The target is a bacterial protein containing a DUF4242 domain, and the binder is a nanobody. Their site spans a helical stretch of the target, with neighbouring strands and loops. Every structure and binding change here is computed by a model rather than measured in the lab.

Target sequence: MPRVVFTHAVLDPALWASKHSERVTAFASWGTNVVDYLSADGGDTVAVSVDVHDLAAMQAALGSPEIAAAKQAHGVVEPITMLVEQG

Starting nanobody: DVQLVESGGGSVQAGGSLRLSCAASGKIRRILVMGWFRQAPGKEREGVAAGLTAGPSTYYADSVKGRFTVSLDNAENTVYLQMNSLKPEDTALYYCAALATTVDSEYPGDFDLYWGQGTQVTVSS

Predicted starting complex, target first:
Amino acid sequence: MPRVVFTHAVLDPALWASKHSERVTAFASWGTNVVDYLSADGGDTVAVSVDVHDLAAMQAALGSPEIAAAKQAHGVVEPITMLVEQG
Amino acid sequence: DVQLVESGGGSVQAGGSLRLSCAASGKIRRILVMGWFRQAPGKEREGVAAGLTAGPSTYYADSVKGRFTVSLDNAENTVYLQMNSLKPEDTALYYCAALATTVDSEYPGDFDLYWGQGTQVTVSS
Repeated sequence: MPRVVFTHAVLDPALWASKHSERVTAFASWGTNVVDYLSADGGDTVAVSVDVHDLAAMQAALGSPEIAAAKQAHGVVEPITMLVEQG
Repeated sequence: DVQLVESGGGSVQAGGSLRLSCAASGKIRRILVMGWFRQAPGKEREGVAAGLTAGPSTYYADSVKGRFTVSLDNAENTVYLQMNSLKPEDTALYYCAALATTVDSEYPGDFDLYWGQGTQVTVSS
């Protein structure tokens, strides 16, 4: 069960942070233990980590219009970097 | 753009084996995940198996664990599905999928989902 981190800029870090429960719900079919990270200096870079128990479902979800809409609503600024836990 | 081409489908009797392969080509910057989905007539498409390109992590649907093995050849942008102990319930159109970024995308981290056209697997009793 790999842990994955998505990191990117946001338009409004406080807005993005307030959407934690929406990310938990959006990831629920494929991931657990969703953790948010904010920049230590108060900047606009954030990250979210998740334990992936269904990699195929994650793959399908990340290409979906539902995730595209969530990125817009959460103020996500492209590009998004995906990092994978190294054993 | 990215193209995925599946091969290796066909007809086999229950208990038999098939090996699917899928090669990705085109303007690929990086592939993050490759995997297999299937859709039987009248059913929703379901995930079968997938692998991360950056490590050894794999996923299998419960219905295929112990019978199917996914493997990746990152140098050839190719994913394989070894299907053993096939059952009539495995009859479906099998699709390759890749989560990838392209050299033409405005941002290097913009990944999108690409699908093959599918290869038919038919398992007779």

Numbering runs sequentially along each chain, not by an antibody scheme. On the target, the helical part of the site runs from L55 to G63, the strands contribute V4, M82 and V84, and the loops contribute P2, H53, D54 and E78 to I80. Edits always refer to the binder. Each variant is made from, and compared with, the best design so far, called the parent sequence.

## Variant 1: E106P

What does E106P do to the binder's affinity for the target?

Prediction: It raises it. Neither glutamate nor proline at this CDR3 position keeps steady contact with the target, so contacts do not explain the gain. Proline may stiffen the loop, or shedding a negative charge may help. E106P enters the parent sequence.

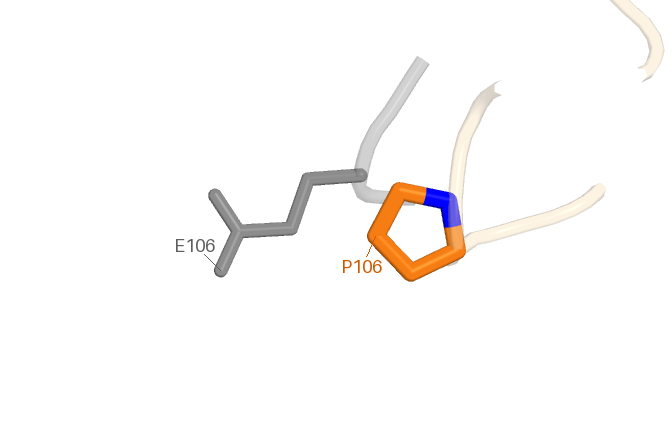
E106P, with no target residue close enough to draw; close-ups show old side chains in gray, new ones in orange and target residues in blue. Throughout, dashed lines are the polar contacts of just the one model drawn; the description keeps to bonds found in a majority of the models.

## Variant 2: V33I, L52F, G55S, L99S

What's the binding verdict on V33I, L52F, G55S and L99S together?

Prediction: Favorable, with stronger binding. In CDR1, I33 keeps valine's backbone hydrogen bond to target Q59 and also reaches target L55 and M82. In CDR2, F52 exchanges target P2 for V4 while holding L55 and V84, and S55 newly touches target V84. In CDR3, S99 gives up target L62 to hydrogen-bond with Q59.

Fuller hydrophobic packing and a polar partner for the glutamine plausibly help, though this variant cannot apportion credit. All four edits are carried forward.

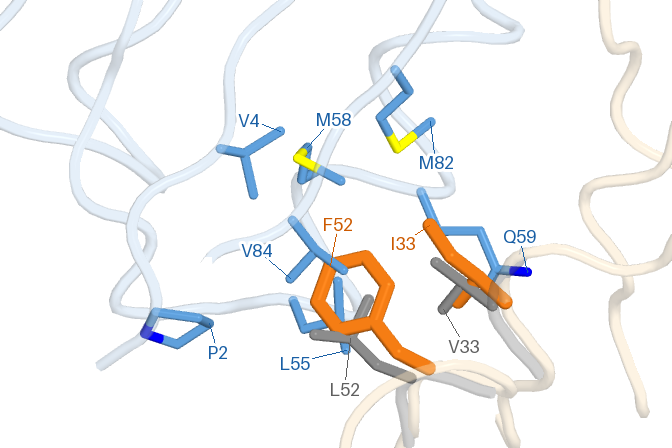
L52F and V33I beside target V4, L55, Q59, M82 and V84.

## Variant 3: G35H, Y59F

Do G35H and Y59F damage the interface?

Prediction: Yes, binding likely suffers badly. In CDR1, H35 fills space beside target L55 and hydrogen-bonds to target Q59, but binder I33 loses its hold on that glutamine. In CDR2, F59 lacks the tyrosine hydroxyl, loses the hydrogen bond to target D54 and shifts toward target P2 and V52. Either edit could be responsible, and neither is kept.

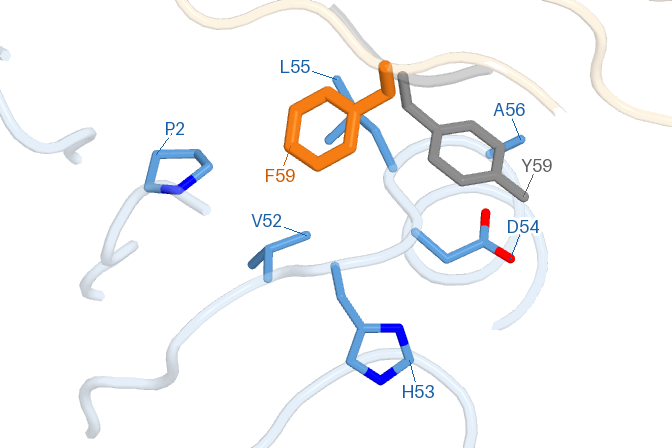
Y59F among target P2, V52, H53, D54, L55 and A56.

## Variant 4: L32M, Y59I

How do L32M and Y59I look for binding?

Prediction: Very poor; binding deteriorates sharply. In CDR1, M32 rests against target M82 just as leucine does. I59, however, leaves target D54 and A56 and has no side-chain group able to hydrogen-bond. That makes the tyrosine's removal the likelier cause, although it is not isolated. The parent sequence stands.

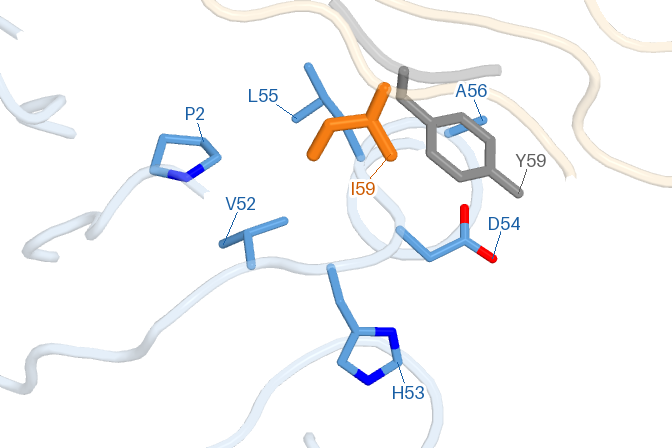
Y59I with target P2, V52, H53, D54, L55 and A56.

## Variant 5: Y59K

What does Y59K do to affinity?

Prediction: It lowers it greatly. Lysine might seem a natural partner for acidic target D54, yet it touches only target H53 and L55. This lone edit shows that the tyrosine matters, probably because its ring lies along the target while positioning a hydroxyl at D54. Binder Y59 stays.

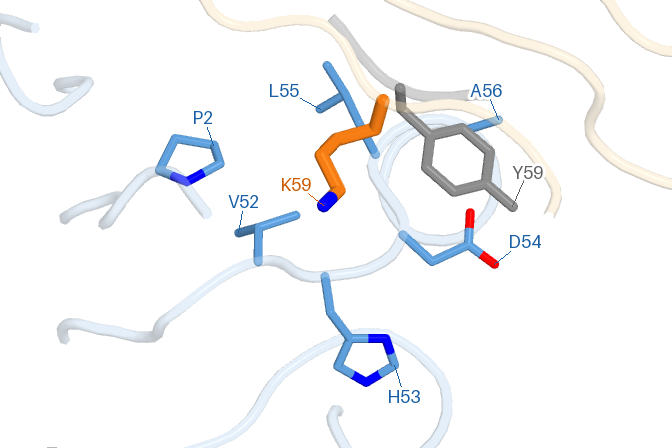
Y59K near target H53, D54, L55 and A56.

## Variant 6: A50T, F52I

What's the verdict on the CDR2 edits A50T and F52I?

Prediction: Strongly unfavorable, with much weaker binding. T50 meets target L55 and A56 as alanine does, but I52 falls short of target V4. Binder I33, S55 and F111 also lose contact with target L55, V84 and M82, respectively. Extra bulk at 50, less reach at 52, or both may loosen the hydrophobic patch. Both edits are dropped.

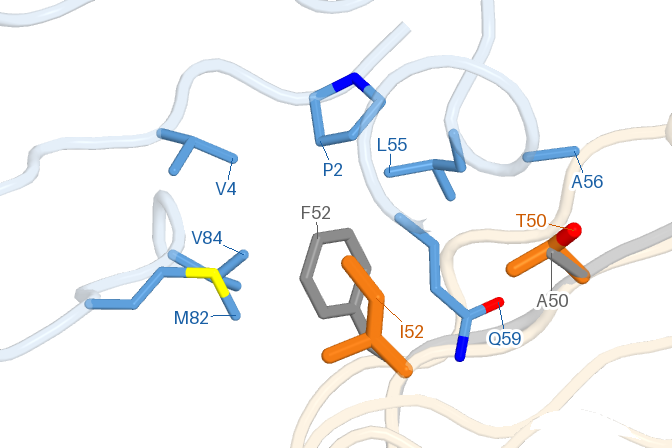
F52I and A50T with target V4, L55, A56 and V84.

## Variant 7: S57A, A97L, G109N, L113D

Do S57A, A97L, G109N and L113D harm the interface?

Prediction: Yes, binding likely suffers. In CDR2, A57 still touches target P2. In CDR3, L97 adds packing against target Q59 and A60, and N109 hydrogen-bonds to target T81. D113 bonds to the backbone of target G63 but gives up leucine's contact with Q59. The new bonds may not repay the cost of drawing polar groups out of water. None is retained.

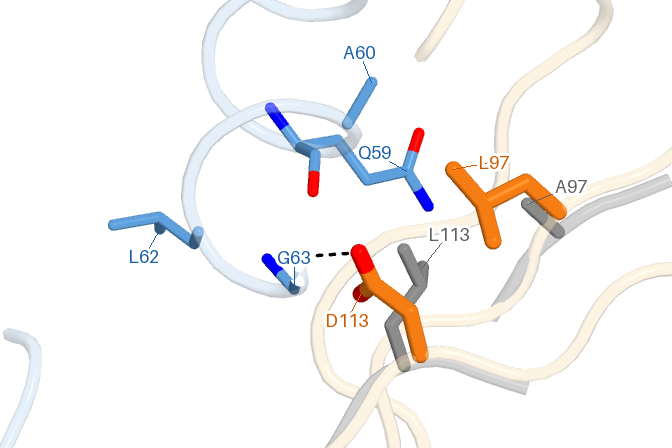
L113D and A97L along target Q59, A60, L62 and G63.

## Variant 8: I33V, L113R

How does pairing I33V with L113R look for binding?

Prediction: Poor; binding falls steeply. The shorter V33 no longer reaches target M82, and binder L32 loses it too. R113 hydrogen-bonds to the backbone of target A60 and G63 but leaves Q59, while binder S99 loses its bond to that residue. Backbone bonds appear a poor exchange for these contacts, though the edits cannot be separated. The parent sequence is unchanged.

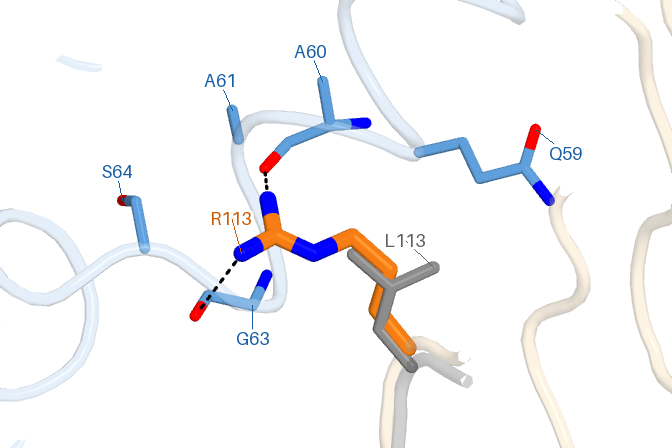
L113R beside target Q59, A60 and G63.

## Variant 9: S57L, Y59F, A98Q, L113K

What do S57L, Y59F, A98Q and L113K do to affinity?

Prediction: They lower it greatly. L57 extends from target P2 to E85 and G87, and Q98 in CDR3 only grazes target Q59, as alanine does. K113 swaps packing for bonds to the target's helical backbone. F59 keeps all of tyrosine's packing partners but lacks the bond to target D54, suggesting that the hydroxyl matters, although the other edits cloud the comparison. All are discarded.

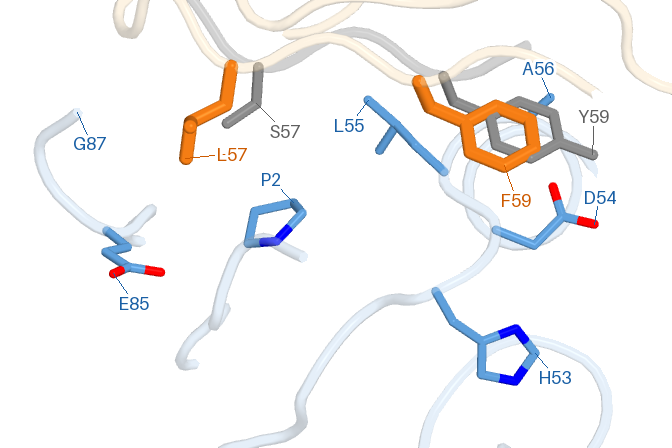
Y59F and S57L with target P2, H53, D54, L55, A56, E85 and G87.

## Variant 10: S55G, Y107V, F111Q, L113F

What's the binding verdict on S55G, Y107V, F111Q and L113F?

Prediction: Unfavorable, with far weaker binding. G55 loses target V84, V107 in CDR3 moves from target P79 to E78, and F113 still covers the target helix. The most conspicuous change is in CDR3 at 111, where phenylalanine nestles against target L62, I80 and M82 but glutamine hardly makes contact. A polar amide probably suits this greasy patch poorly. The set is not kept.

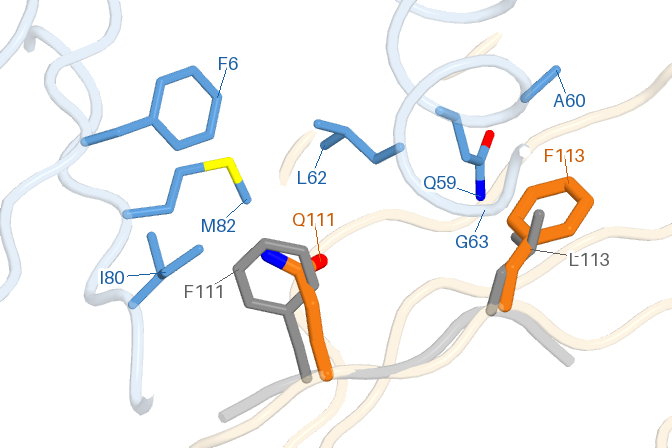
L113F and F111Q with target Q59, A60, L62, G63, I80 and M82.

## Variant 11: G35Q, A98Q

Do G35Q and A98Q damage the interface?

Prediction: Yes, binding likely suffers severely. The model cannot place this variant confidently, so no new contacts can be read. The original glycine and alanine both just brush target Q59, and larger side chains may crowd the interface or the nanobody itself. The parent sequence stands.

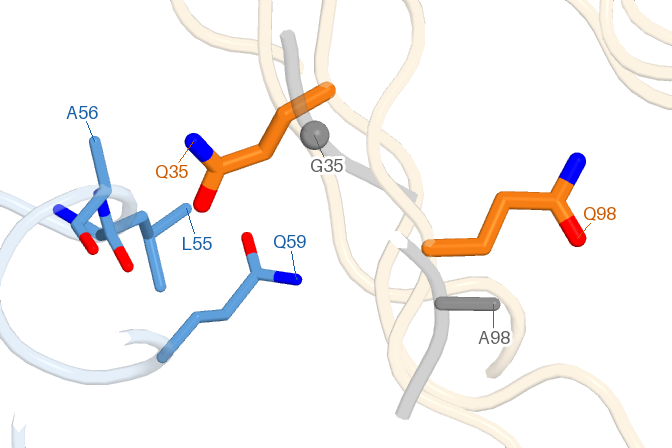
G35Q and A98Q near target L55, A56 and Q59.

## Variant 12: A50V

How does A50V look for binding?

Prediction: Poor; binding weakens. Valine touches target L55 and A56 as alanine does, but binder I33 loses target L55, binder Y59 its bond to target D54, and binder A97 its backbone bond to target Q59. A branched side chain seems to wedge the surfaces apart, which would also fit the earlier threonine. Binder A50 stays.

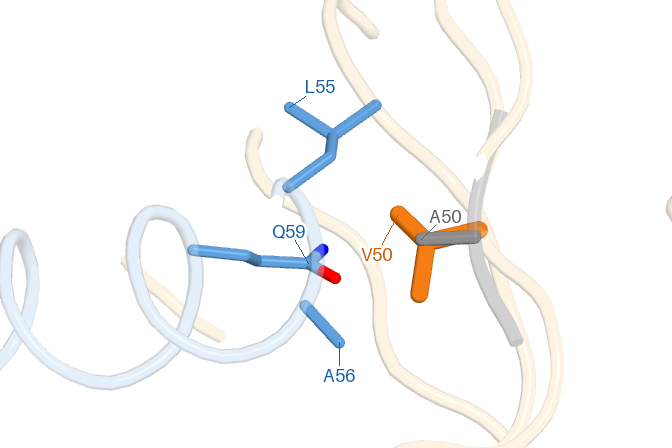
A50V facing target L55, A56 and Q59.

## Variant 13: Y107V, D110S

What do Y107V and D110S do to affinity?

Prediction: They raise it. In CDR3, D110 holds a negative charge close to target E78, whereas the neutral S110 hydrogen-bonds to it. V107 packs against that glutamate instead of target P79. Turning repulsion into a bond is an appealing explanation, but neither edit is tested alone. The gain also suggests that Y107V was not the main problem in variant 10. Both join the parent sequence.

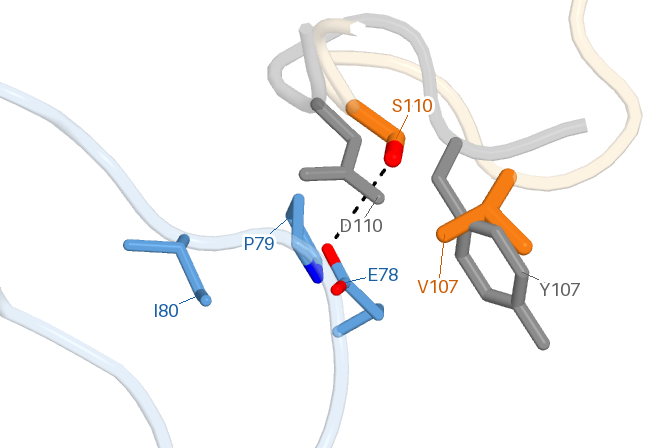
D110S and Y107V beside target E78, P79 and I80.

## Variant 14: A98L, G109K

What's the verdict on A98L and G109K?

Prediction: Unfavorable, with weaker binding. L98 stays at the fringe of target Q59. K109 skims target E78 without forming a salt bridge, and binder V107 loses its contact there. Binder F52 and S110 gain contacts, so the picture is mixed and does not clearly explain the decline. Neither edit is kept.

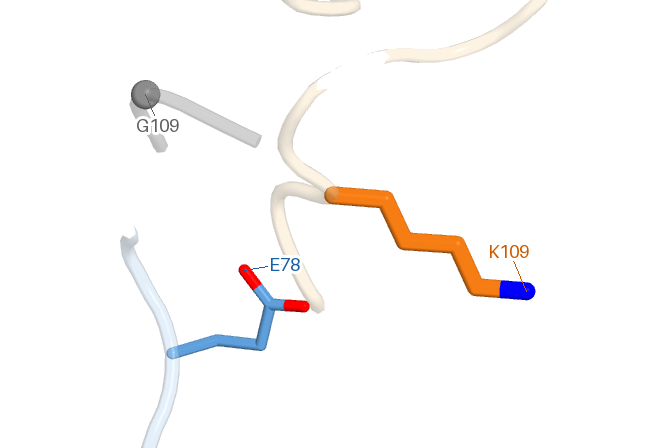
G109K near target E78, with the old binder laid onto the new pose.

## Variant 15: I33T

Does I33T harm the interface?

Prediction: Yes, binding likely suffers. Threonine hydrogen-bonds to target Q59 but gives up isoleucine's packing against target L55, Q59 and M82, and binder S99 loses its own bond to Q59. The position seems to need a hydrocarbon long enough to span helix and strand, consistent with valine's shorter reach. Binder I33 stays.

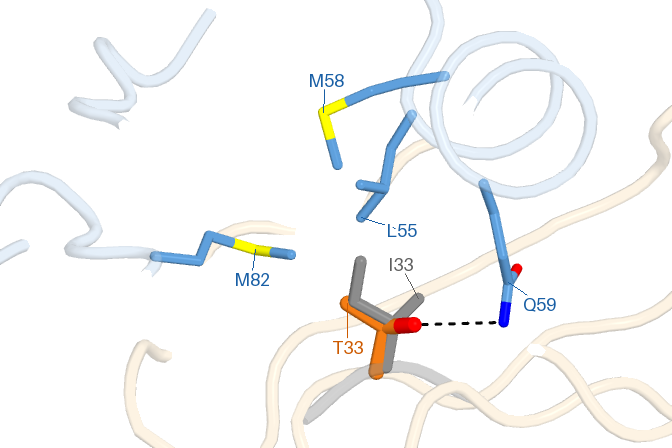
I33T among target L55, M58, Q59 and M82.

## Variant 16: G51Q, A98I, G109I, L113Y

How do G51Q, A98I, G109I and L113Y look for binding?

Prediction: Very poor; binding drops sharply. Q51 in CDR2, I98 and I109 add bulk yet make only glancing contact with target L55, Q59 and P79, respectively. Y113 shifts from target Q59 and A60 toward L62. Binder S99 loses its bond to target Q59, and binder V107 leaves target E78. The larger residues may distort the loops, but no single cause emerges. All are dropped.

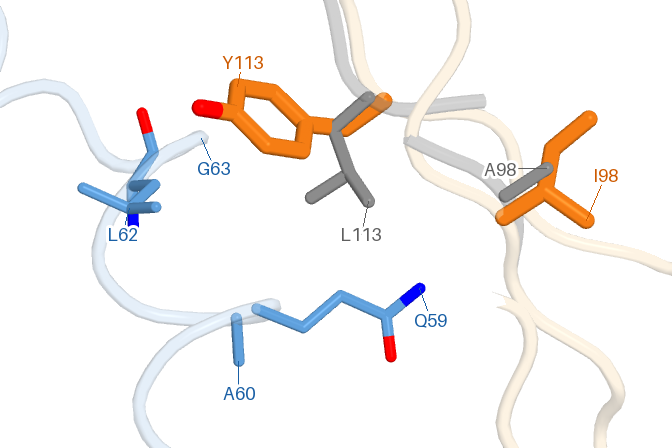
L113Y and A98I with target Q59, A60, L62 and G63.

## Variant 17: F52L, S110E

What do F52L and S110E do to affinity?

Prediction: They lower it greatly. L52 touches target P2 in place of V4. E110 brings back a negative charge and loses serine's bond to target E78, while binder V107 and F111 part from target E78 and I80. Shorter reach and charge repulsion could both contribute. The parent sequence stands.

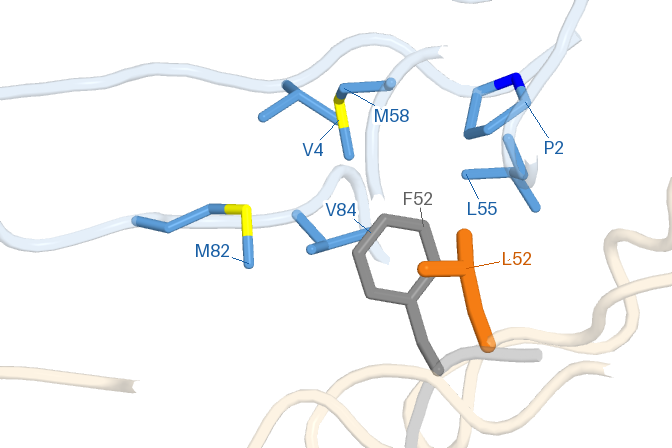
F52L beside target P2, V4, L55 and V84.

## Variant 18: A98P

What's the binding verdict on A98P?

Prediction: Strongly unfavorable, with much weaker binding. No reliable docking emerges, so contacts offer no explanation. Proline removes a backbone NH and restricts the chain, which could disturb its binder neighbours A97 and S99, both hydrogen-bonded to target Q59 in the parent sequence. The edit is not kept.

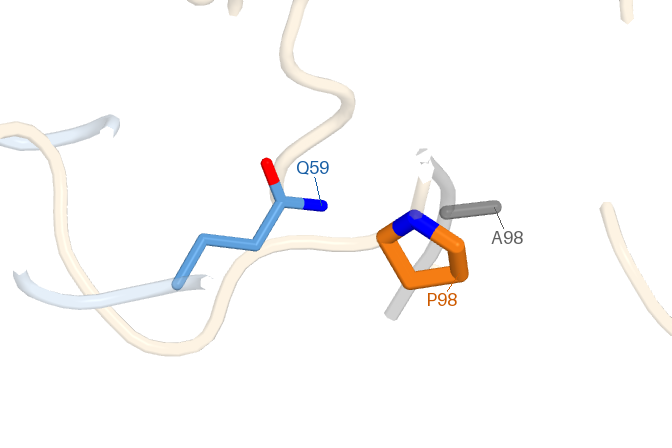
A98P near target Q59, with the variant laid onto the earlier design's pose.

## The best design and what the target favors

Variant 13 is the best overall, carrying V33I, L52F, G55S, L99S, E106P, Y107V and D110S. Its interface is modelled confidently, and its predicted binding is far better than that of the starting nanobody.

Final sequence: DVQLVESGGGSVQAGGSLRLSCAASGKIRRILIMGWFRQAPGKEREGVAAGFTASPSTYYADSVKGRFTVSLDNAENTVYLQMNSLKPEDTALYYCAASATTVDSPVPGSFDLYWGQGTQVTVSS

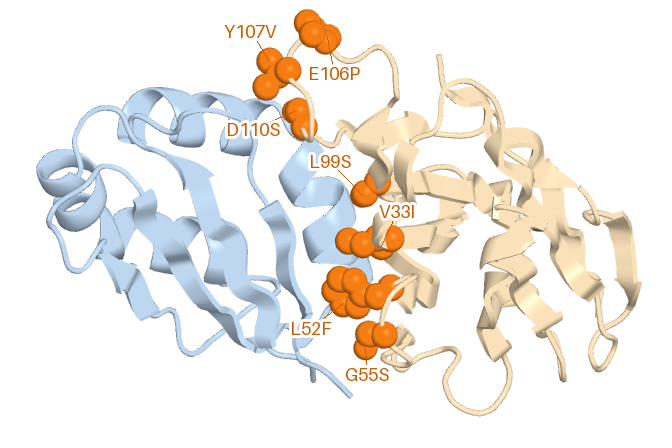
The final complex, with the target pale blue, the binder pale orange and side chains that differ from the start as orange spheres.

The predictions favor hydrophobic coverage of target V4, L55, L62, I80, M82 and V84, supplied by isoleucine at binder 33 and phenylalanine at 52 and 111. They also favor well-placed, neutral hydrogen-bonding partners: binder Y59 for target D54, binder S110 for target E78, and binder S99 with the backbones of 33 and 97 for target Q59. Leucine at binder 113 suits the helix surface, and proline helps at 106 without steady target contact.

The predictions disfavor replacing binder Y59, making 33 polar or enlarging A50. Less certainly, because the evidence comes mostly from combined edits, they argue against an acid at binder 110, a charge at 113, and bulk at 35, 98 or 109. Above all, they favor preserving the existing fit over adding hydrogen bonds at its expense.